# Shaping a nanobody against a DUF6385 domain protein

The target is a DUF6385 domain-containing protein from Actinomycetes, and the sequence used here may represent just one of its domains.

Target sequence: MLNSATTLVERRTVLTAEYGTHPYEAGWASEALFFVRTNGEHPELTITPQVSPDGIDWVDHGPSITLAASEELAKLGMTHFGTWIRLHLSGASADESATIFVHLALKG

The binder is a nanobody (VHH) of 116 residues, starting from: EVQLVESGGGLVQPGRSLTLSCAASGFTVSNDWLGWYRQAPGKQRELVAAILGDKTRLADSVKGRFTISRDNAKNSIYLQMNSLRPEDTALYYCAAYVTSDDDSYWGQGTQVTVSS

In silico complex, binder last:
């Protein structure tokens, strides 16, 4: 087996606007799987994978997925990402907040 | 163990300046990603500034007013906050992605209150 890792990227993070998750340097890995879990009521969330050469400047890396308001868990896989990865989440607002956990599993 | 300890917060009048410090232990700040976040009560956490090597980024809301810097000898990063406004009121805390641990760490934060 090649290397693997699992980490909690966001722990009980409250969203009231668009949000980019804490950056993770994944240059050693060939594939990544994010999990987005909600706690409590939430609006529909749009989740977009993003990549960066430096953890600072970000561009989208593939199609978005949706976590419906009736769902509590979504997944998003990434390949060909190079180095820094994160998720961008939209759909929450001051009137309709979301509390999220983001887990990341990596394989090299 | 990795620790991040913020200091320098306080109550200041609008238009004044503050310098926040984040002292790191358990890793060296020179080659890892570090950033400053802020969060006001009932509001979402916002990345205010980030630094990796010689590259820095400021959030649009603070460009021209804030700067981020690193002092490798003190193993610390700083947030210089000029022309402070009431909307800058928040708990400010630093975060790091520590490459050797393949993990992220967060400080406990320092409160900045901008009020007349």

Both chains are numbered sequentially, so nanobody positions follow no antibody scheme. The site on the target combines loops and strands. It includes a ring-rich loop (H22, P23, Y24, E25, W28), the strand residue W84, and an acidic loop in which D54 and D57 flank G55 and I56. Target E10 and the stretch from L15 to Y19 extend this surface.

All structures and binding changes described here come from computational prediction, not from laboratory measurement. Each mutant is compared with the parent sequence, meaning the best design up to that point.

## CDR3 at the histidine, and CDR2 beside the acidic loop

S104T, in CDR3, is predicted to bind more weakly than the starting design. The serine forms a hydrogen bond with target H22. Threonine keeps a hydroxyl and adds a methyl branch that might crowd this spot, but the mutant cannot be placed reliably on the target, so the cause is uncertain. Serine stays.

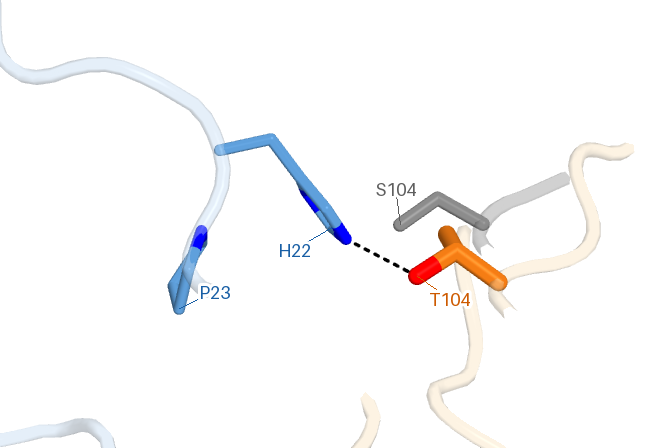
S104T beside target H22 and P23, with the old side chain in gray, the new one in orange and target residues in blue. Dashes in these pictures mark polar contacts in a single prediction; the text goes by what most predictions agree on, which may be fewer bonds.

A50F, in CDR2, is predicted to impair binding severely. The alanine only grazes target I56, and with phenylalanine no dependable model of the complex emerges. There may be too little room for a ring, since a light contact need not imply an empty pocket. The mutation is dropped.

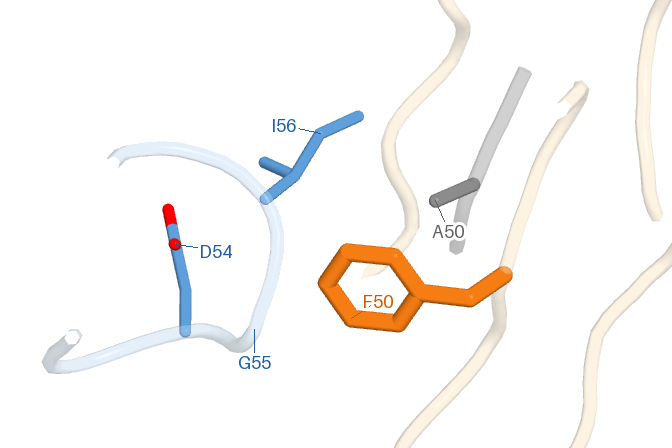
A50F with target D54, G55 and I56.

I51L+T56Y, also in CDR2, scores above the parent sequence. Binder position 51 brushes target I56 before and after, while the new Y56 makes a glancing contact with that residue where threonine had no steady partner. Elsewhere, binder D103 loses its hydrogen bond to target T7. These contacts do not explain the gain, and neither mutation can be credited alone. Both are carried forward.

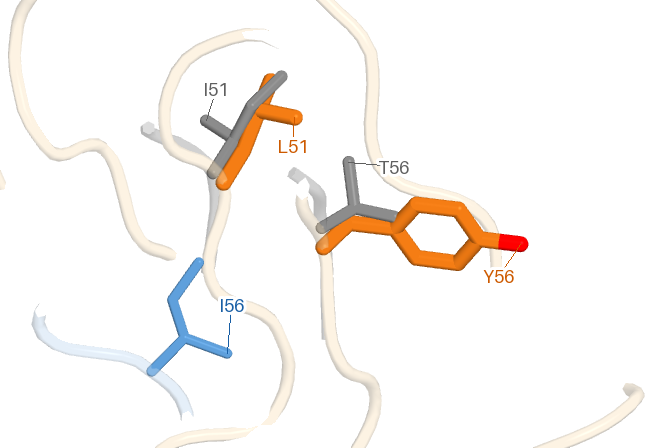
I51L+T56Y with target I56.

## The aromatic patch around target W84

Y97R, in CDR3, scores about level with the parent sequence. The tyrosine lies against target Y24, E25 and W84 and hydrogen-bonds to the E25 backbone. Arginine retains the aromatic contacts, as its long chain and flat guanidinium group often allow, but leaves E25. Binder D102 loses its backbone bond to target Y24 and comes to rest on target W28, while binder R45 settles against target Y19. These gains and losses may cancel, and the mutation is not kept.

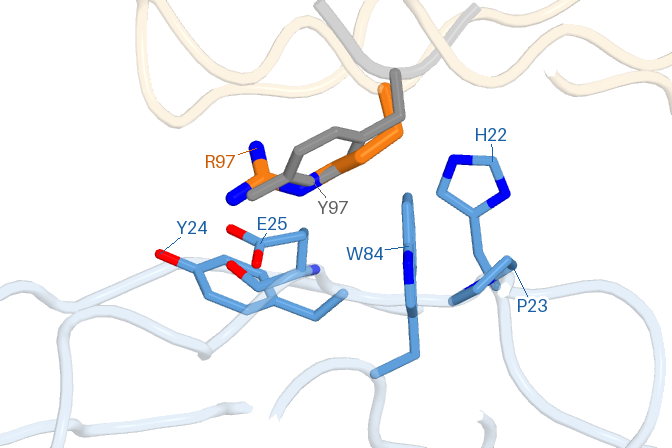
Y97R among target H22, P23, Y24, E25 and W84.

W33H, in CDR1, is computed to be strongly unfavorable. The tryptophan spans target H22, P23, G55 and W84 and donates a hydrogen bond to the G55 backbone. Histidine preserves that bond and most of the packing but no longer reaches H22. The full indole surface is probably needed to bridge the target's loops, and W33 remains.

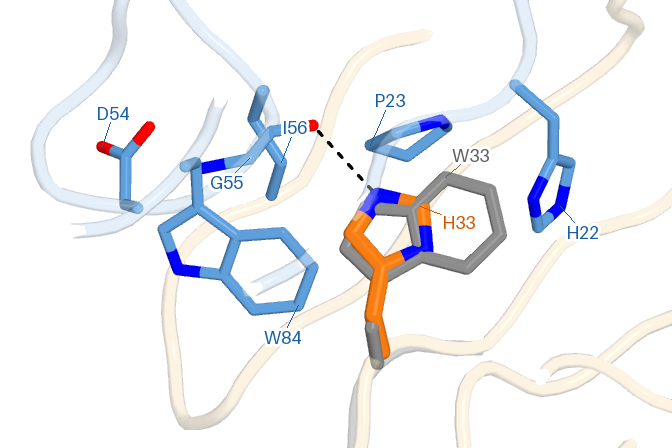
W33H with target H22, P23, D54, G55, I56 and W84.

Y97F is predicted to bind much more tightly. Phenylalanine keeps the ring contacts with target Y24, E25 and W84 while giving up the hydrogen bond to the E25 backbone. Binder K55 also stops packing against target D54, and binder D102 loses its backbone bond to target Y24.

The contacts alone do not account for so large a gain. One possibility is that burying a polar tip here costs more in lost hydration than it returns, which would also fit arginine doing no better than tyrosine. F97 joins the parent sequence.

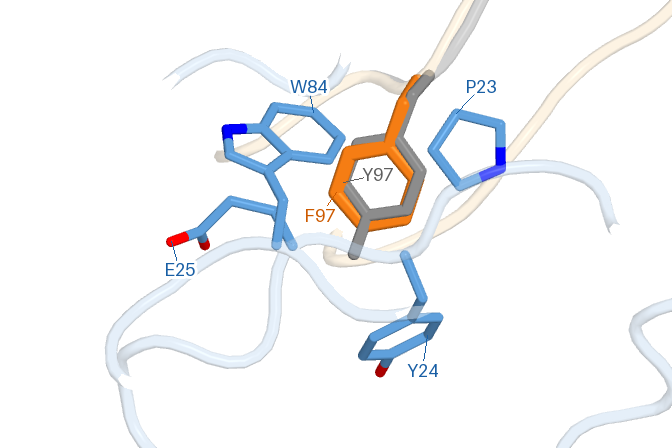
Y97F with target P23, Y24, E25 and W84.

## CDR contacts across the ring-rich and acidic loops

D102K+S104N leaves predicted binding essentially unchanged. In the parent sequence, D102 hydrogen-bonds to target Y24 and W28. Lysine instead bonds to Y24 through its backbone and lies against W28, while N104 keeps the hydrogen bond to target H22 and adds packing there. Binder K55 and D103 recover their earlier contacts with target D54 and T7, respectively. The mutations could each be neutral or could offset one another, and the pair is not adopted.

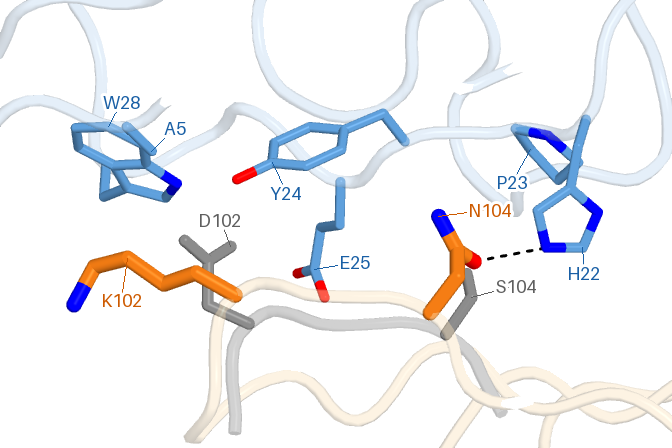
D102K+S104N with target A5, H22, P23, Y24, E25 and W28.

L52D+K55L underperforms badly in silico. Binder L52 normally covers target D54 and W84, and K55 forms salt bridges with target D54 and D57 while leaning on I56. In the mutant, position 52 meets target I56 instead, and L55 merely rests against D54. Removing a positive charge and adding a negative one beside an acidic loop is a likely cause, along with the lost W84 contact, but their shares cannot be separated. Neither mutation is kept.

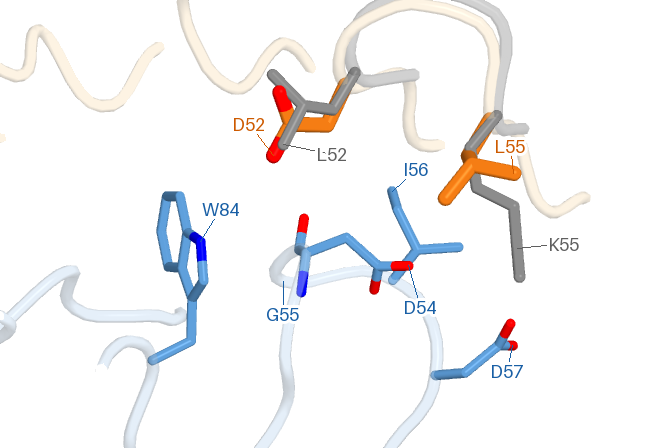
L52D+K55L with target D54, G55, I56, D57 and W84.

R57W+D102I scores far below the parent sequence. Tryptophan maintains the arginine's contact with target I56 but cannot replace its salt bridge to target D57. Isoleucine trades the aspartate's hydrogen bonds for packing against target Y24 and W28, with a backbone bond to Y24. Binder Y37 and S104 also lose their hydrogen bonds to target H22. The added nonpolar surface apparently fails to repay the lost polar contacts, and the pair is discarded.

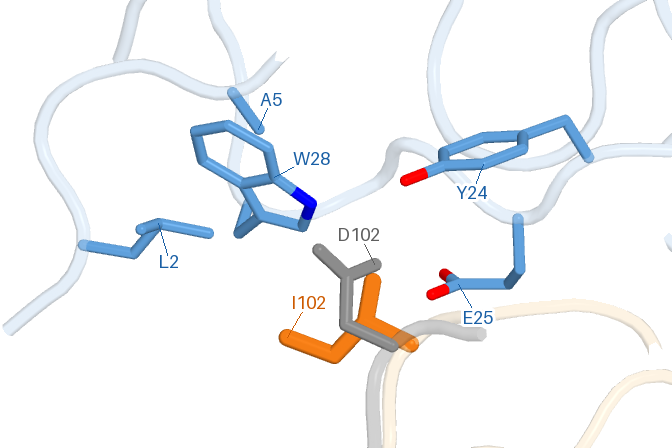
D102I with target L2, A5, Y24, E25 and W28.

W33H+K55Y is predicted to bind far more weakly. The modelled complex is too uncertain for its contacts to be read. W33H is already very unfavorable alone, and a neutral tyrosine cannot reproduce the lysine's salt bridges to target D54 and D57, though any extra cost from K55Y is unknown. The parent sequence stands.

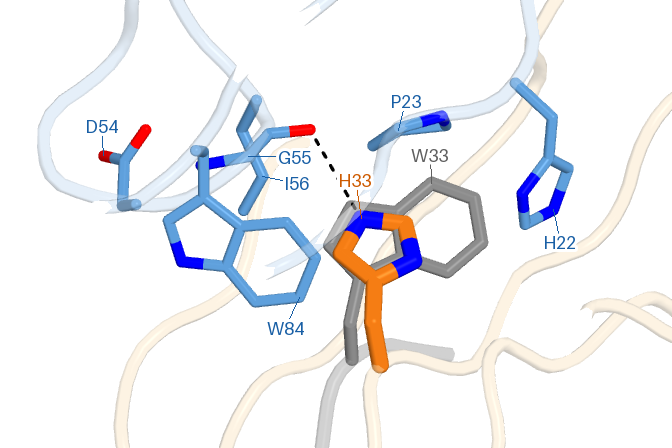
W33H amid target H22, P23, D54, G55, I56 and W84.

Y56L+F97Y is computed to be highly unfavorable. Leucine at binder position 56 skims target I56 much as tyrosine does. Restoring Y97 brings back the hydrogen bond to the target E25 backbone, while binder D102 loses its bonds to target Y24 and W28. The result agrees with the earlier preference for phenylalanine, although Y56L may contribute too. Binder Y56 and F97 are retained.

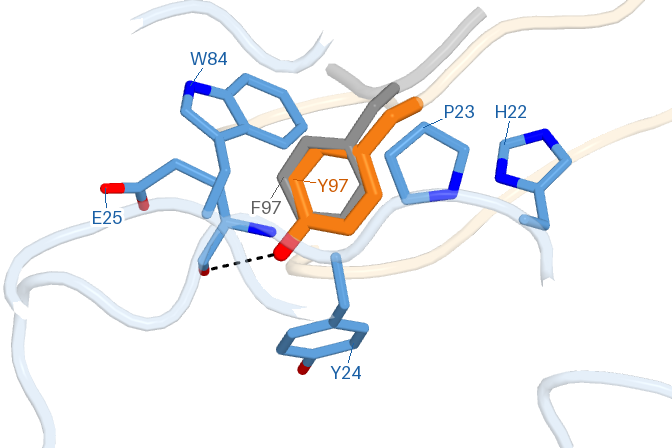
F97Y with target H22, P23, Y24, E25 and W84.

K55L+D102N is predicted to impair binding. Leucine again touches target D54 but forfeits the salt bridges to D54 and D57 and the contact with I56. Asparagine replaces the aspartate's hydrogen bonds with a backbone bond to target Y24 and packing against W28. Losing the lysine's charge is a plausible explanation, but no mutant tests that change alone. The pair is set aside.

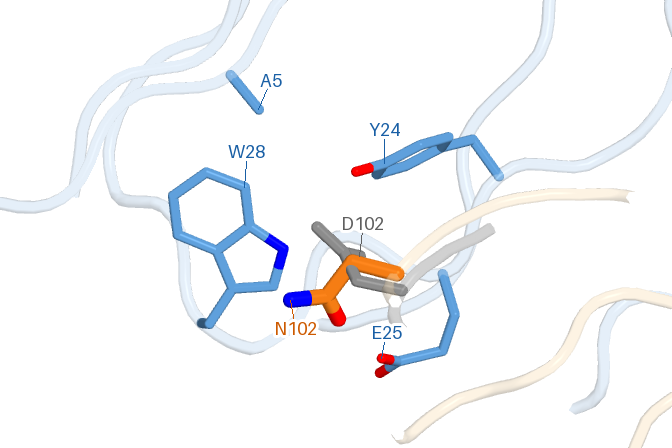
D102N with target A5, Y24, E25 and W28.

## CDR3 along target H22, Y24 and W28

S104G underperforms the parent sequence in silico. Without the serine hydroxyl, this position loses its hydrogen bond to target H22 and hardly reaches the ring. Binder framework residue Y37 also loses its bond and packing with H22, and new contacts elsewhere, including a hydrogen bond from binder R45 to target T13, do not make up the difference. Together with S104T, this suggests that serine has the size and polarity to help seat H22. It stays in place.

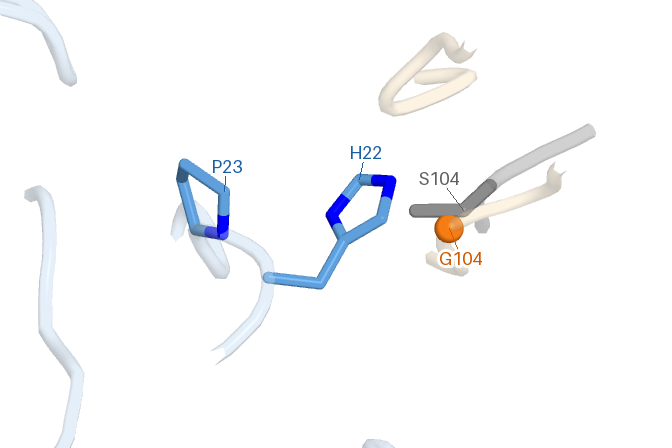
S104G with target H22 and P23.

D102R is predicted to improve binding. The aspartate's hydrogen bonds to target Y24 and W28 give way to a bond from the arginine backbone to Y24 and packing against W28. Binder D103 also regains its hydrogen bond to target T7. A guanidinium group beside an indole can form a cation–π interaction, and reversing the charge may suit nearby target E25. Lysine offers similar chemistry, but its effect is entangled with S104N in the earlier mutant. R102 enters the parent sequence.

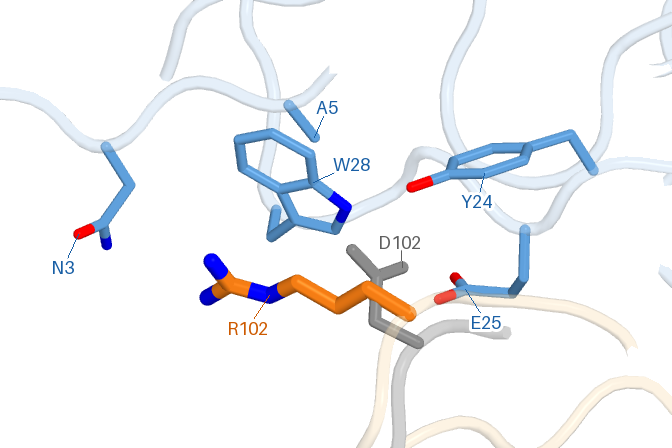
D102R with target N3, A5, Y24, E25 and W28.

R102Y scores below this new parent sequence. Tyrosine keeps both the backbone bond to target Y24 and the contact with W28, so the pattern of contacts does not explain the drop. It may be that positive charge matters more here than an aromatic ring does. Arginine is kept.

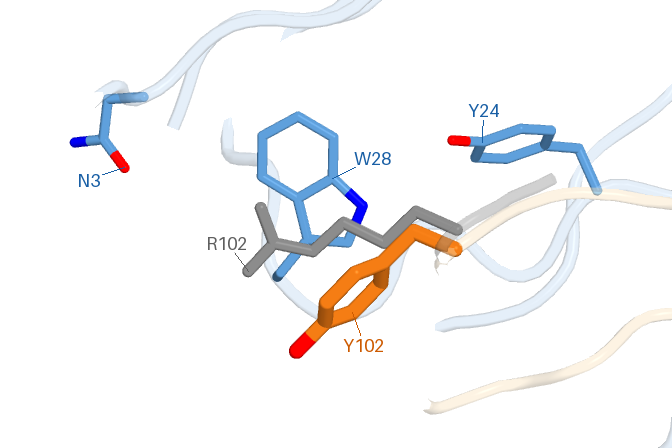
R102Y with target N3, Y24 and W28.

## The CDR2 and CDR3 flanks

R57Y+R102G is predicted to bind more weakly. Tyrosine still lies against target I56 but lacks the salt bridge to target D57. Glycine preserves the backbone bond to target Y24, which needs no side chain, but gives up W28, and the bond from binder D103 to target T7 disappears. Each mutation removes a positive charge and a side-chain interaction, so either could be responsible. Both arginines remain.

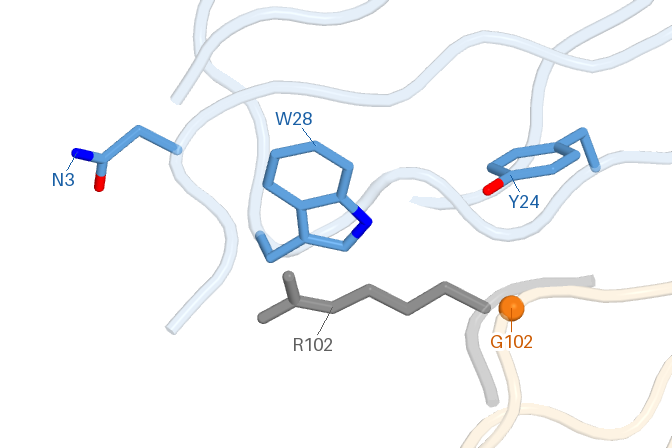
R102G with target N3, Y24 and W28.

L52K is computed to be roughly neutral. Lysine maintains the leucine's contact with target W84 and shifts from target D54 to I56, while binder D103 loses its bond to target T7. The lysine's methylene groups probably stand in for leucine, and no salt bridge appears despite the nearby acids. Leucine is retained.

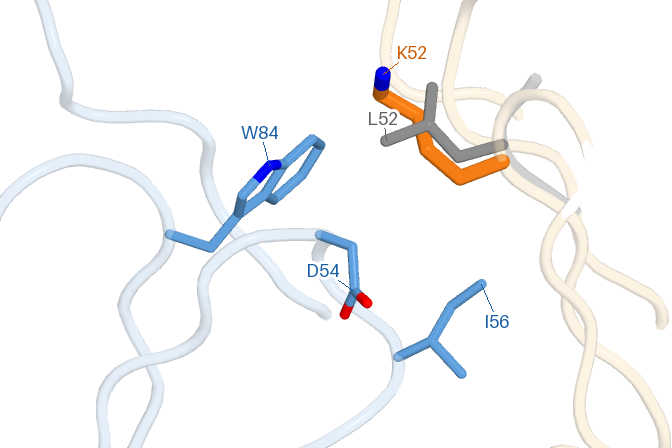
L52K with target D54, I56 and W84.

R102L is computed to be unfavorable. Like arginine and tyrosine, leucine bonds to target Y24 through its backbone and sits against W28. The contacts again cannot distinguish them, but the shortfall of another uncharged side chain supports the inference that arginine supplies more than bulk. The mutation is not carried forward.

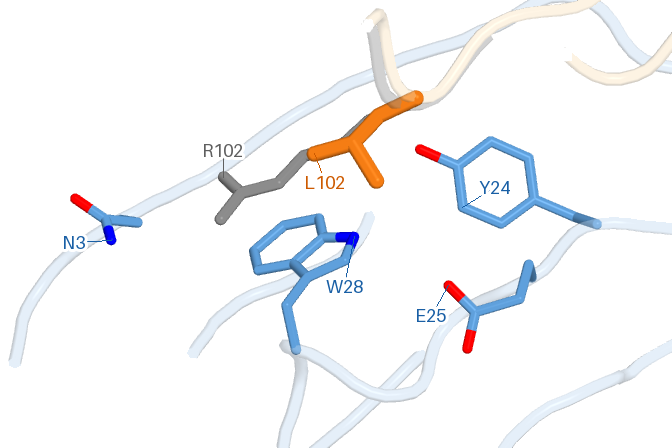
R102L with target N3, Y24, E25 and W28.

## The interface as a whole

The best design overall carries I51L+T56Y+Y97F+D102R. It is predicted to bind much more tightly than the starting nanobody, and its interface is modelled with confidence.

Final sequence: EVQLVESGGGLVQPGRSLTLSCAASGFTVSNDWLGWYRQAPGKQRELVAALLGDKYRLADSVKGRFTISRDNAKNSIYLQMNSLRPEDTALYYCAAFVTSDRDSYWGQGTQVTVSS

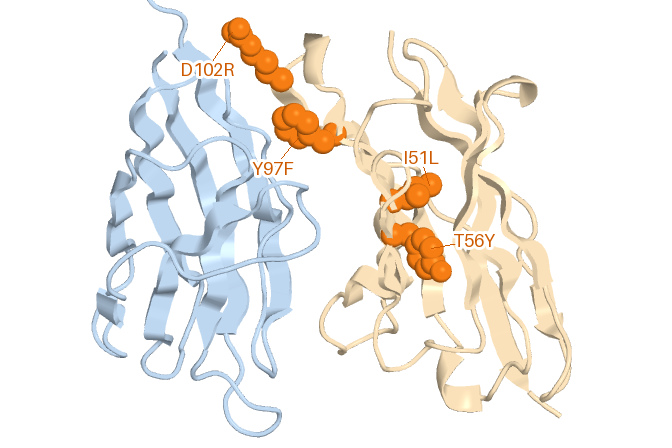
The final complex, with the target in pale blue, the binder in pale orange and side chains that differ from the start as orange spheres.

The predictions favor an aromatic center on the binder: tryptophan at position 33 to span target H22, P23, G55 and W84, and phenylalanine at 97 against target Y24, E25 and W84. Facing the acidic loop, they favor keeping binder K55 and R57 for their salt bridges, although that evidence comes only from paired mutations. Position 52 accepts leucine or lysine, both of which reach target W84, and binder L51 and Y56 are favored as a pair for reasons the contacts leave open.

In CDR3, the preferred residues are arginine at 102 beside target W28 and serine at 104 beside target H22. Binder framework residues Y37 and W106 also meet H22, while Q44 and R45 engage the region around target E10 and Y19. These framework positions are never mutated, so their preferences are unknown.

The predictions argue against shrinking binder W33 to histidine, placing a bulky ring at 50, returning a hydroxyl to 97, or replacing S104 with threonine or glycine. They also discourage uncharged replacements for R102 and combinations that strip positive charge from CDR2 where it faces the target's aspartates.